# Mutating a minibinder against an Acb2/Tad1 hairpin domain-containing protein

The target is an Acb2/Tad1 hairpin domain-containing protein.

Target sequence: MDNQHRQIKGYRELNQEEIDLMNEIKAKGEEMRDLIDRVRALAEQAPAEPDAREADHPMYWVRYADGSFRSGLMYLTRAVARPTSF

Starting binder sequence: SKVEEILEEISEESEKTLYENFDELLEELAELSLDEVLEILQVLLENYPAVGVKLFDYIINKLIEENDDEAIEKVNEVHDEAYDYIVEQIQ

Predicted structure:
């Protein structure tokens, strides 16, 4: 079998509005990482109680928020680019 | 190596087939180290993002429940590198 499918060129030509949205999505992603880092710093100040459950500590929720935003960023980017090779 | 064998199998499948057979992919990854899984994750995120995000979510959820911050950071770094790569491919 030919391995030519290893090239990922399934994107279509984006119009200017789509290009601007892609750039904005990337910029907002960077802002969101900064915001998450600020909340993480706050969460790290919370005392660790010996008998507390993990979900009682704010760091538990920061970790999930961080992962959720990363997944959402990838999905949102895909929605604008609408690649044809997926 | 085992990683190379799995990557070759992935390259022969469509994203739709990999996505529909995700549990079989997880079975193949079960005996690998985290670093080996991360090599595969990066390739999936860059080339098959629907499958890659699905695997990313699975790994992150598992590591959060295990309270493994160092591993979570490694996984997030792989995601960020793959995302930057994908954005660079779009004109």
């Amino acid at each position: 079998m030919d391995n030519q499918h290893r090239q990922i060129k399934g994107y279509r030509e984006l119009n200017q509005e789509e290009i601007d949205l892609m750039n904005e999505i990337k910029a907002k992603g960077e802002e969101m990482r900064d915001l998450i880092d600020r909340v993480r710093a706050l969460a790290e100040q919370a005392p660790a109680e010996p008998d507390a459950r993990e979900a009682d500590h704010p760091m538990y929720w920061v970790r999930y928020a961080d992962g959720s935003f990363r997944s959402g960023l990838m999905y949102l980017t895909r929605a604008v680019a609408r690649p044809t090779s997926f | 190596s085992k990683v190379e064998e799995i990557l070759e199998e992935i390259s022969e499948e469509s994203e739709k087939t990999l996505y529909e057979n995700f549990d079989e992919l997880l079975e193949e990854l079960a005996e690998l180290s985290l670093d080996e899984v991360l090599e595969i994750l990066q390739v999936l995120l860059e080339n098959y993002p629907a499958v890659g995000v699905k695997l990313f979510d699975y790994i992150i959820n598992k590591l959060i429940e295990e309270n493994d911050d160092e591993a979570i950071e490694k996984v997030n770094e792989v995601h960020d590198e793959a995302y930057d790569y994908i954005v660079e491919q779009i004109q």

None of these binders has been made or tested; all structures and effects on binding are predictions.

## Trial 1

With histidine 79 changed to aspartate and aspartate 80 to valine, would the binder hold the target more firmly?

Result: No, less firmly, by prediction. In the starting design, His79 lies against target Arg70 and hydrogen-bonds to its backbone, while Asp80 forms salt bridges with target Arg33 and Arg70. Valine cannot make such bridges, which may matter, but the mutant cannot be placed reliably on the target. The starting design remains the reference, the best design so far and the base for the next trial.

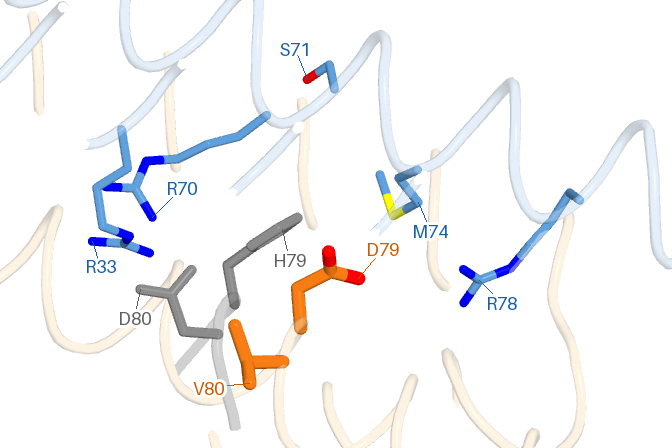
Histidine 79 to aspartate and aspartate 80 to valine, with old side chains gray, new ones orange, and target residues including Arg33 and Arg70 blue. These views use one predicted model apiece and draw its polar contacts as dashes; the text follows the consensus of the predictions, so the two can differ.

## Trial 2

Does changing the binder's aspartate 69 to tyrosine and asparagine 76 to aspartate help or harm binding?

Result: It harms predicted binding. In the reference, Asp69 pairs with the positive charge of target Arg63, and Asn76 touches and hydrogen-bonds to target Arg70. Tyrosine gives up the charge pair, and the new aspartate might repel target Asp66. Both ideas are conjecture, since the mutant's position on the target is uncertain.

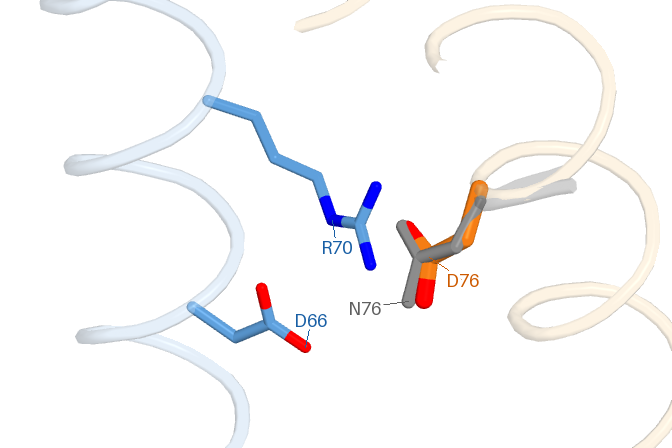
Asparagine 76 to aspartate, beside target Asp66 and Arg70.

## Trial 3

Is binding worse or better when the binder's valine 53 changes to alanine?

Result: Worse, as modelled. Val53, in helix 4, nestles against target Ser71, Met74 and Tyr75. Alanine is probably too small to cover this largely nonpolar patch, though no dependable model of the mutant complex emerges to confirm it.

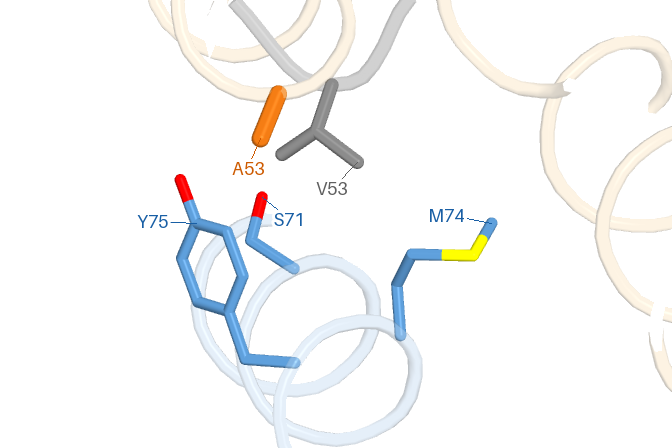
Valine 53 to alanine, with target Ser71, Met74 and Tyr75.

## Trial 4

What is the effect on binding of changing the binder's glutamate 46 to isoleucine?

Result: Positive, by prediction. Glu46, in helix 3, only grazes target Ile8, whereas isoleucine settles against it. A hydrocarbon side chain is plausibly a better neighbour for that nonpolar residue than a charged one. Binder Lys16 also gains contact with target Phe86. The mutation is carried forward in the reference.

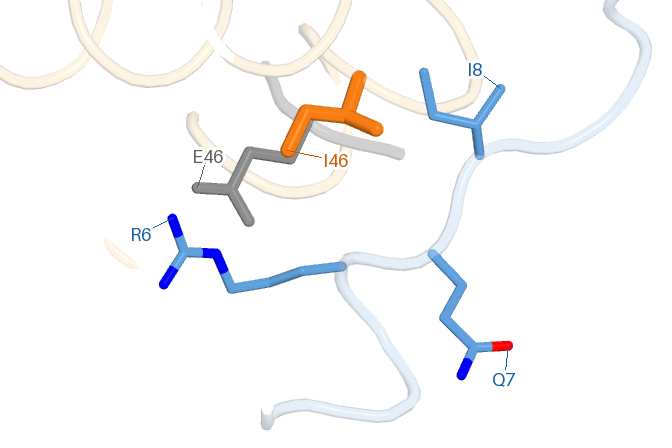
Glutamate 46 to isoleucine, near target Arg6, Gln7 and Ile8.

## Trial 5

Is affinity lower or higher after changing the binder's valine 87 to tyrosine?

Result: Neither; predicted affinity is essentially the same. Val87, in helix 5, hardly reaches target Met22 and Lys26, and the larger tyrosine rests on both. Meanwhile, binder Leu7 and Val43 lose contact with target His5, and binder Asn47 loses its hydrogen bond to that residue's backbone. Gains and losses may cancel, and the reference keeps valine.

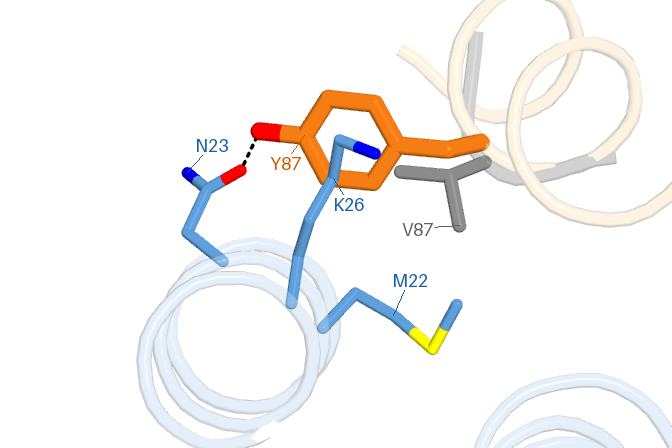
Valine 87 to tyrosine, with target Met22, Asn23 and Lys26.

## Trial 6

Would changing tyrosine 19 to tryptophan and asparagine 47 to aspartate make the binder bind any differently from the reference?

Result: Yes, it is expected to bind more weakly. Either ring at position 19 lies against target Phe86. Binder Asn47 hydrogen-bonds to the backbone of target His5 and Gln7 and leans on target Lys9; aspartate merely brushes that lysine. Binder Leu7 and Val43 also part from target His5. Aspartate lacks asparagine's side-chain hydrogen-bond donor, a possible cause, although the tryptophan may contribute. Neither is kept.

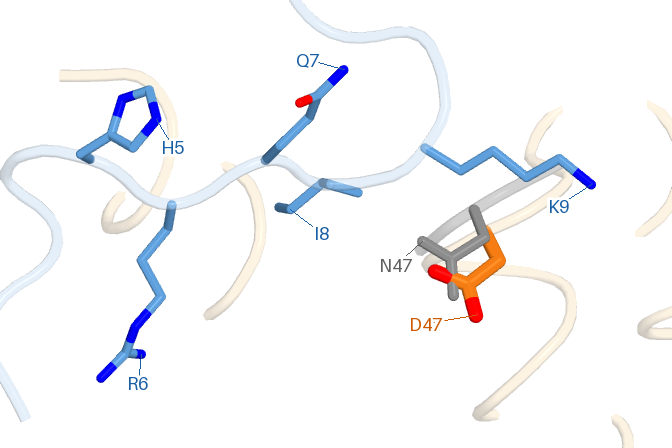
Asparagine 47 to aspartate, alongside the target stretch from His5 to Lys9.

## Trial 7

With proline 49 changed to glutamine and phenylalanine 56 to tyrosine, would the binder hold the target more firmly?

Result: Yes, more firmly, by prediction. Both positions are in helix 4. Pro49 touches target Arg82, whereas glutamine lies against target Met74 and Arg78 and hydrogen-bonds to target Tyr11 and the Met74 backbone. Tyr56 covers target Gly67 and Arg70, as phenylalanine does. The new hydrogen bonds may outweigh the contacts lost at target His5, but neither mutation is tried alone. Both enter the reference.

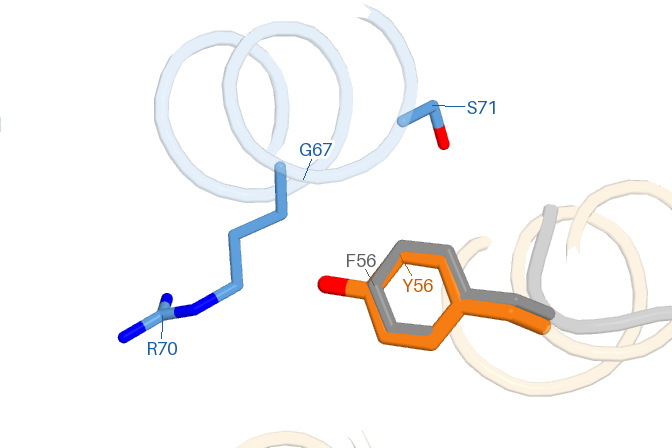
Phenylalanine 56 to tyrosine, with target Gly67, Arg70 and Ser71.

## Trial 8

Does changing the binder's isoleucine 90 to lysine help or harm binding?

Result: Neither, really, as computed. Ile90, in helix 5, sits against target Tyr11, Leu14 and Met22. Lysine keeps the latter two, presumably through its hydrocarbon stem. Binder Glu88 gains a salt bridge with target Lys26, and the hydrogen bond to target Thr77 passes from binder Tyr83 to Gln49. The lysine is not adopted.

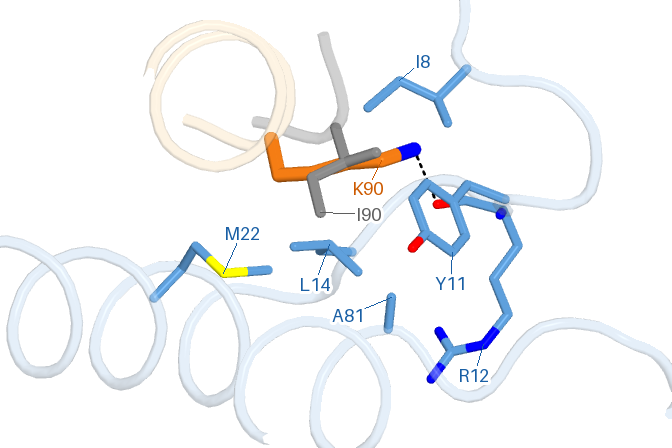
Isoleucine 90 to lysine, among target residues including Tyr11, Leu14 and Met22.

## Trial 9

Is binding worse or better when the binder's lysine 54 changes to arginine?

Result: Neither; predicted binding is about the same. Both side chains carry a positive charge and only skim target Tyr75 from helix 4, so the target probably senses little difference. The reference keeps lysine.

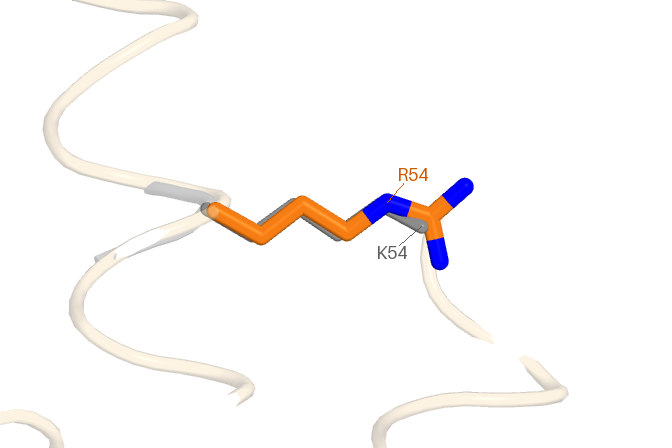
Lysine 54 to arginine, with no target residue near enough to draw.

## Trial 10

What is the effect on binding of changing the binder's asparagine 67 to glycine?

Result: Neutral, by prediction. Asn67, in the loop between helices 4 and 5, touches target Glu54 and hydrogen-bonds to target Arg63. Glycine retains only a faint contact with the glutamate, suggesting that these loop interactions add little. The reference is unchanged.

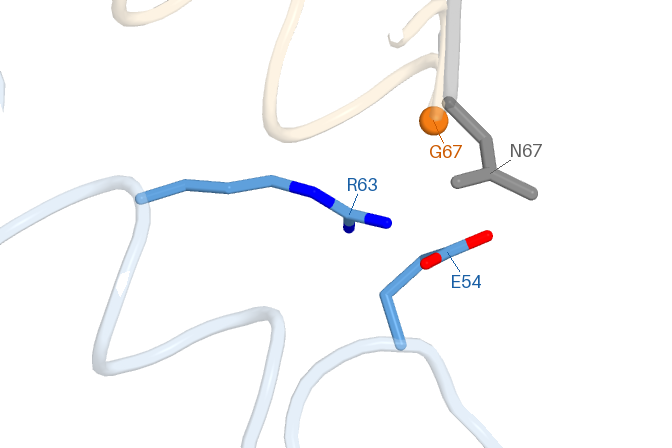
Asparagine 67 to glycine, near target Glu54 and Arg63.

## Trial 11

Is affinity lower or higher after changing the binder's asparagine 76 to glutamate and histidine 79 to phenylalanine?

Result: Neither; modelled affinity is essentially the same. Glu76 adds a salt bridge to the existing contact with target Arg70, but approaches the like charge of target Asp66. Phe79 keeps histidine's contacts with target Arg70 and Met74, without its hydrogen bond to the arginine's backbone. Attraction and repulsion may balance, amid other shifts around target Met74, Arg78 and Phe86. The pair is not adopted.

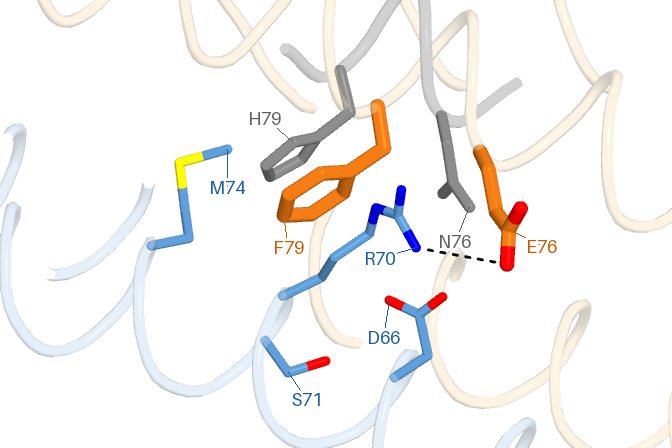
Asparagine 76 to glutamate and histidine 79 to phenylalanine, with target Asp66, Arg70, Ser71 and Met74.

## Trial 12

Would changing glutamate 15 to glutamine make the binder bind any differently from the reference?

Result: Yes, it is predicted to bind more weakly. Glu15, in helix 2, forms a salt bridge with target Arg78 and rests on target Phe86. Glutamine instead hydrogen-bonds to the Phe86 backbone. Binder Lys16, Tyr19 and Ala50 lose contact with that phenylalanine, although binder Gln49 gains it. Since glutamine is about the same size, the missing charge is the likely cause. Glutamate stays.

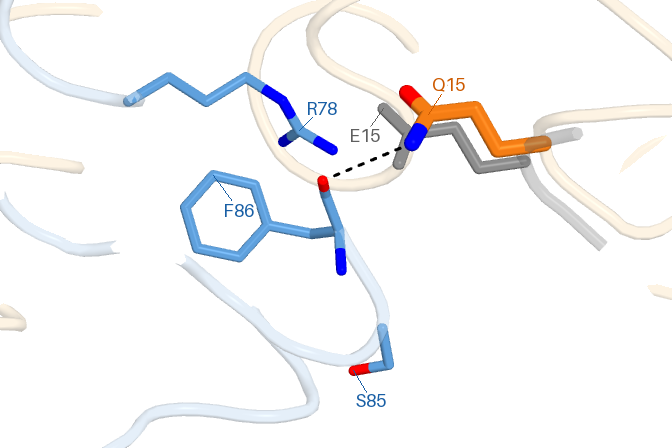
Glutamate 15 to glutamine, with target Arg78, Ser85 and Phe86.

## Trial 13

With isoleucine 86 changed to valine, would the binder hold the target more firmly?

Result: No, about as firmly as before, by prediction. Ile86, in helix 5, touches target Tyr11 and Met74, while the shorter valine reaches only the tyrosine. Binder His79 also loses contact with the methionine, and binder Gln49 its hydrogen bond to that residue's backbone. The contacts do not explain why this costs so little. The reference keeps isoleucine.

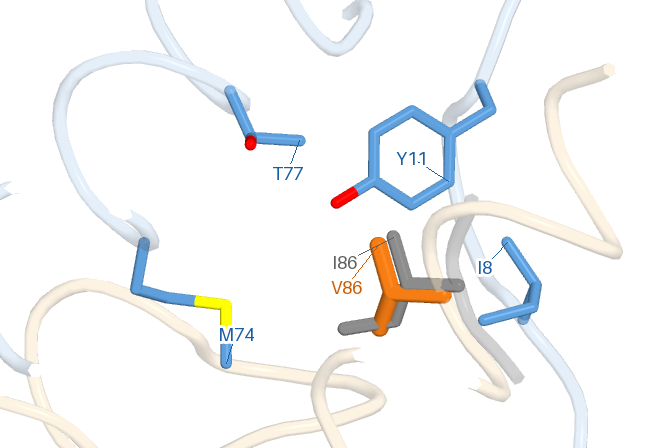
Isoleucine 86 to valine, with target Ile8, Tyr11, Met74 and Thr77.

## Trial 14

Does changing the binder's tyrosine 56 to aspartate and asparagine 76 to glutamate help or harm binding?

Result: It harms predicted binding greatly. Tyr56 covers target Gly67 and Arg70, but aspartate leaves both and scarcely reaches target Ser71. Glu76 again pairs with target Arg70, close to target Asp66. That glutamate is tolerated in trial 11, so suspicion falls on losing the ring, which suits the flat surface a glycine offers. Adding two negative charges near the target's aspartate may also hurt. Both mutations are dropped.

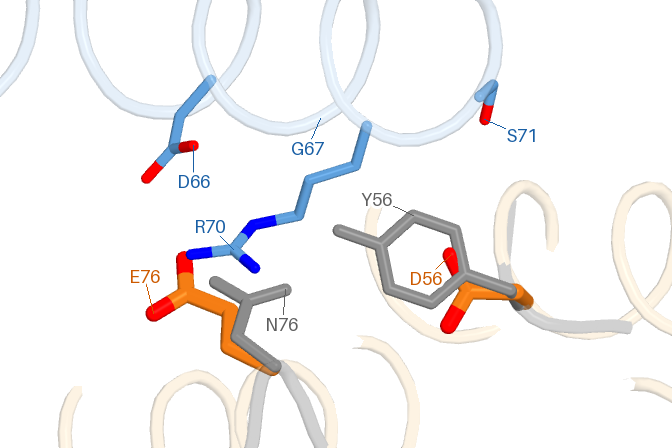
Tyrosine 56 to aspartate and asparagine 76 to glutamate, with target Asp66, Gly67, Arg70 and Ser71.

## Trial 15

Is binding worse or better when the binder's isoleucine 60 changes to alanine and valine 87 to arginine?

Result: Neither; computed binding is about the same. Alanine gives up only Ile60's glancing contact with target Gly67. Arg87 reaches further than valine, lying along target Met22 and Lys26 and hydrogen-bonding to the methionine's backbone. Binder Asn67 gains a hydrogen bond to target Glu54, while binder Gln91 loses one to target Asn23. As in trial 5, extra contact at position 87 brings no evident benefit. The reference stands.

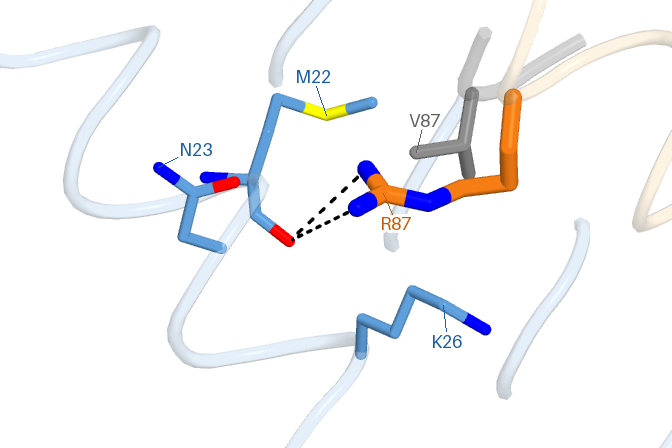
Valine 87 to arginine, with target Met22, Asn23 and Lys26.

## Trial 16

What is the effect on binding of changing the binder's histidine 79 to phenylalanine and isoleucine 90 to tyrosine?

Result: Strongly positive, by prediction. Tyr90 keeps isoleucine's contacts with target Tyr11, Leu14 and Met22 and extends to target Ile8 and Ala81, apparently filling a nonpolar hollow more completely. Phe79 stays against target Arg70 and Met74, without histidine's hydrogen bond. Elsewhere, binder Leu7 regains target His5 and binder Glu15 hydrogen-bonds to target Ser85, while some contacts with target Met74 and Arg78 lapse.

Phe79 is also part of the neutral pair in trial 11, which points toward Tyr90, but the tyrosine is never tried alone. Both mutations join the reference.

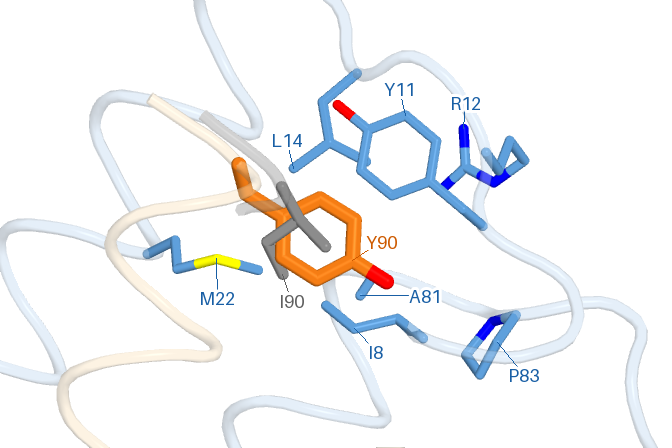
Isoleucine 90 to tyrosine, among target residues including Ile8, Tyr11, Leu14, Met22 and Ala81.

## Trial 17

Is affinity lower or higher after changing the binder's leucine 7 to glutamine and valine 53 to tyrosine?

Result: Far lower, as modelled. Leu7, in helix 1, rests on target His5, which glutamine hardly meets. Tyr53 keeps target Met74 and Tyr75, trades target Ser71 for Arg78, and hydrogen-bonds to the methionine's backbone. Binder Glu15 loses target Ser85, and the backbone hydrogen bond between binder Asn47 and target Lys9 disappears. The bulky ring may shift the binder out of its fit, though the two mutations' effects cannot be separated. Neither is kept.

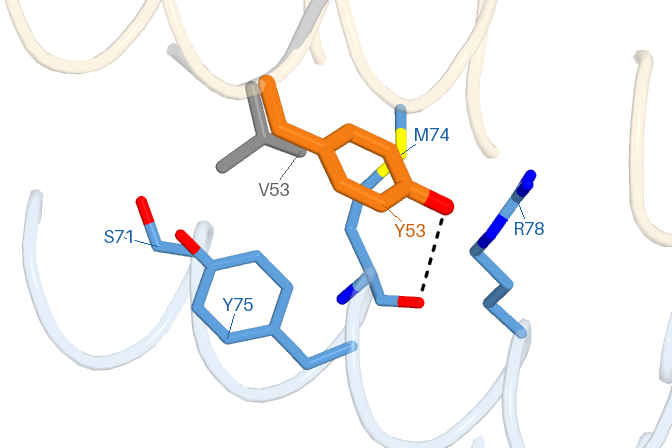
Valine 53 to tyrosine, with target Ser71, Met74, Tyr75 and Arg78.

## Which design comes out best?

The design from trial 16 does, with predicted binding far better than at the start. It carries glutamate 46 to isoleucine, proline 49 to glutamine, phenylalanine 56 to tyrosine, histidine 79 to phenylalanine and isoleucine 90 to tyrosine, and its interface is modelled with confidence.

Final binder sequence: SKVEEILEEISEESEKTLYENFDELLEELAELSLDEVLEILQVLLINYQAVGVKLYDYIINKLIEENDDEAIEKVNEVFDEAYDYIVEQYQ

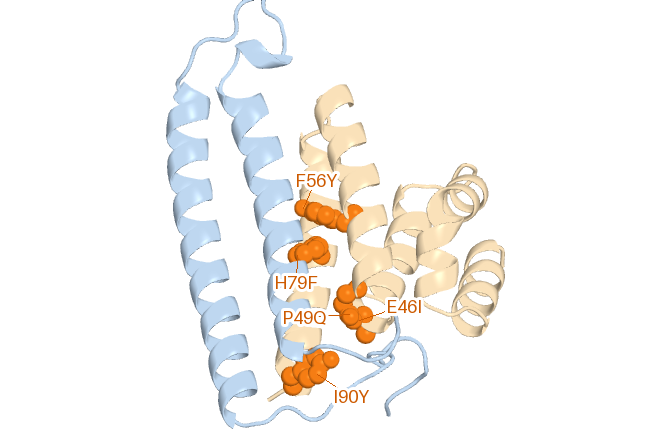
The final complex, with the target pale blue, the binder pale orange and the side chains that differ from the start as orange spheres.

## What does this target want from a binder?

The predictions favor nonpolar side chains sized to their sites: isoleucine at binder position 46 near the target's N-terminal loop, valine at 53 against target Met74 and Tyr75, and an aromatic ring at 56 over target Gly67. The largest predicted gain comes from binder Phe79 and Tyr90 together, the latter reaching the hollow around target Leu14 and Met22.

They also favor an acid at binder position 15, facing target Arg78. Evidence from paired mutations is less direct, but supports keeping binder Asp69 and Asp80 opposite the target's arginines, and hydrogen-bonding amides at 47 and 49.

The predictions argue against neutralizing binder Glu15 or shrinking Val53 and, less certainly, against aspartate at 47 or 56 and a bulky ring at 53. Larger side chains at 87, and the swaps tried at 54, 67 and 86, offer no predicted advantage.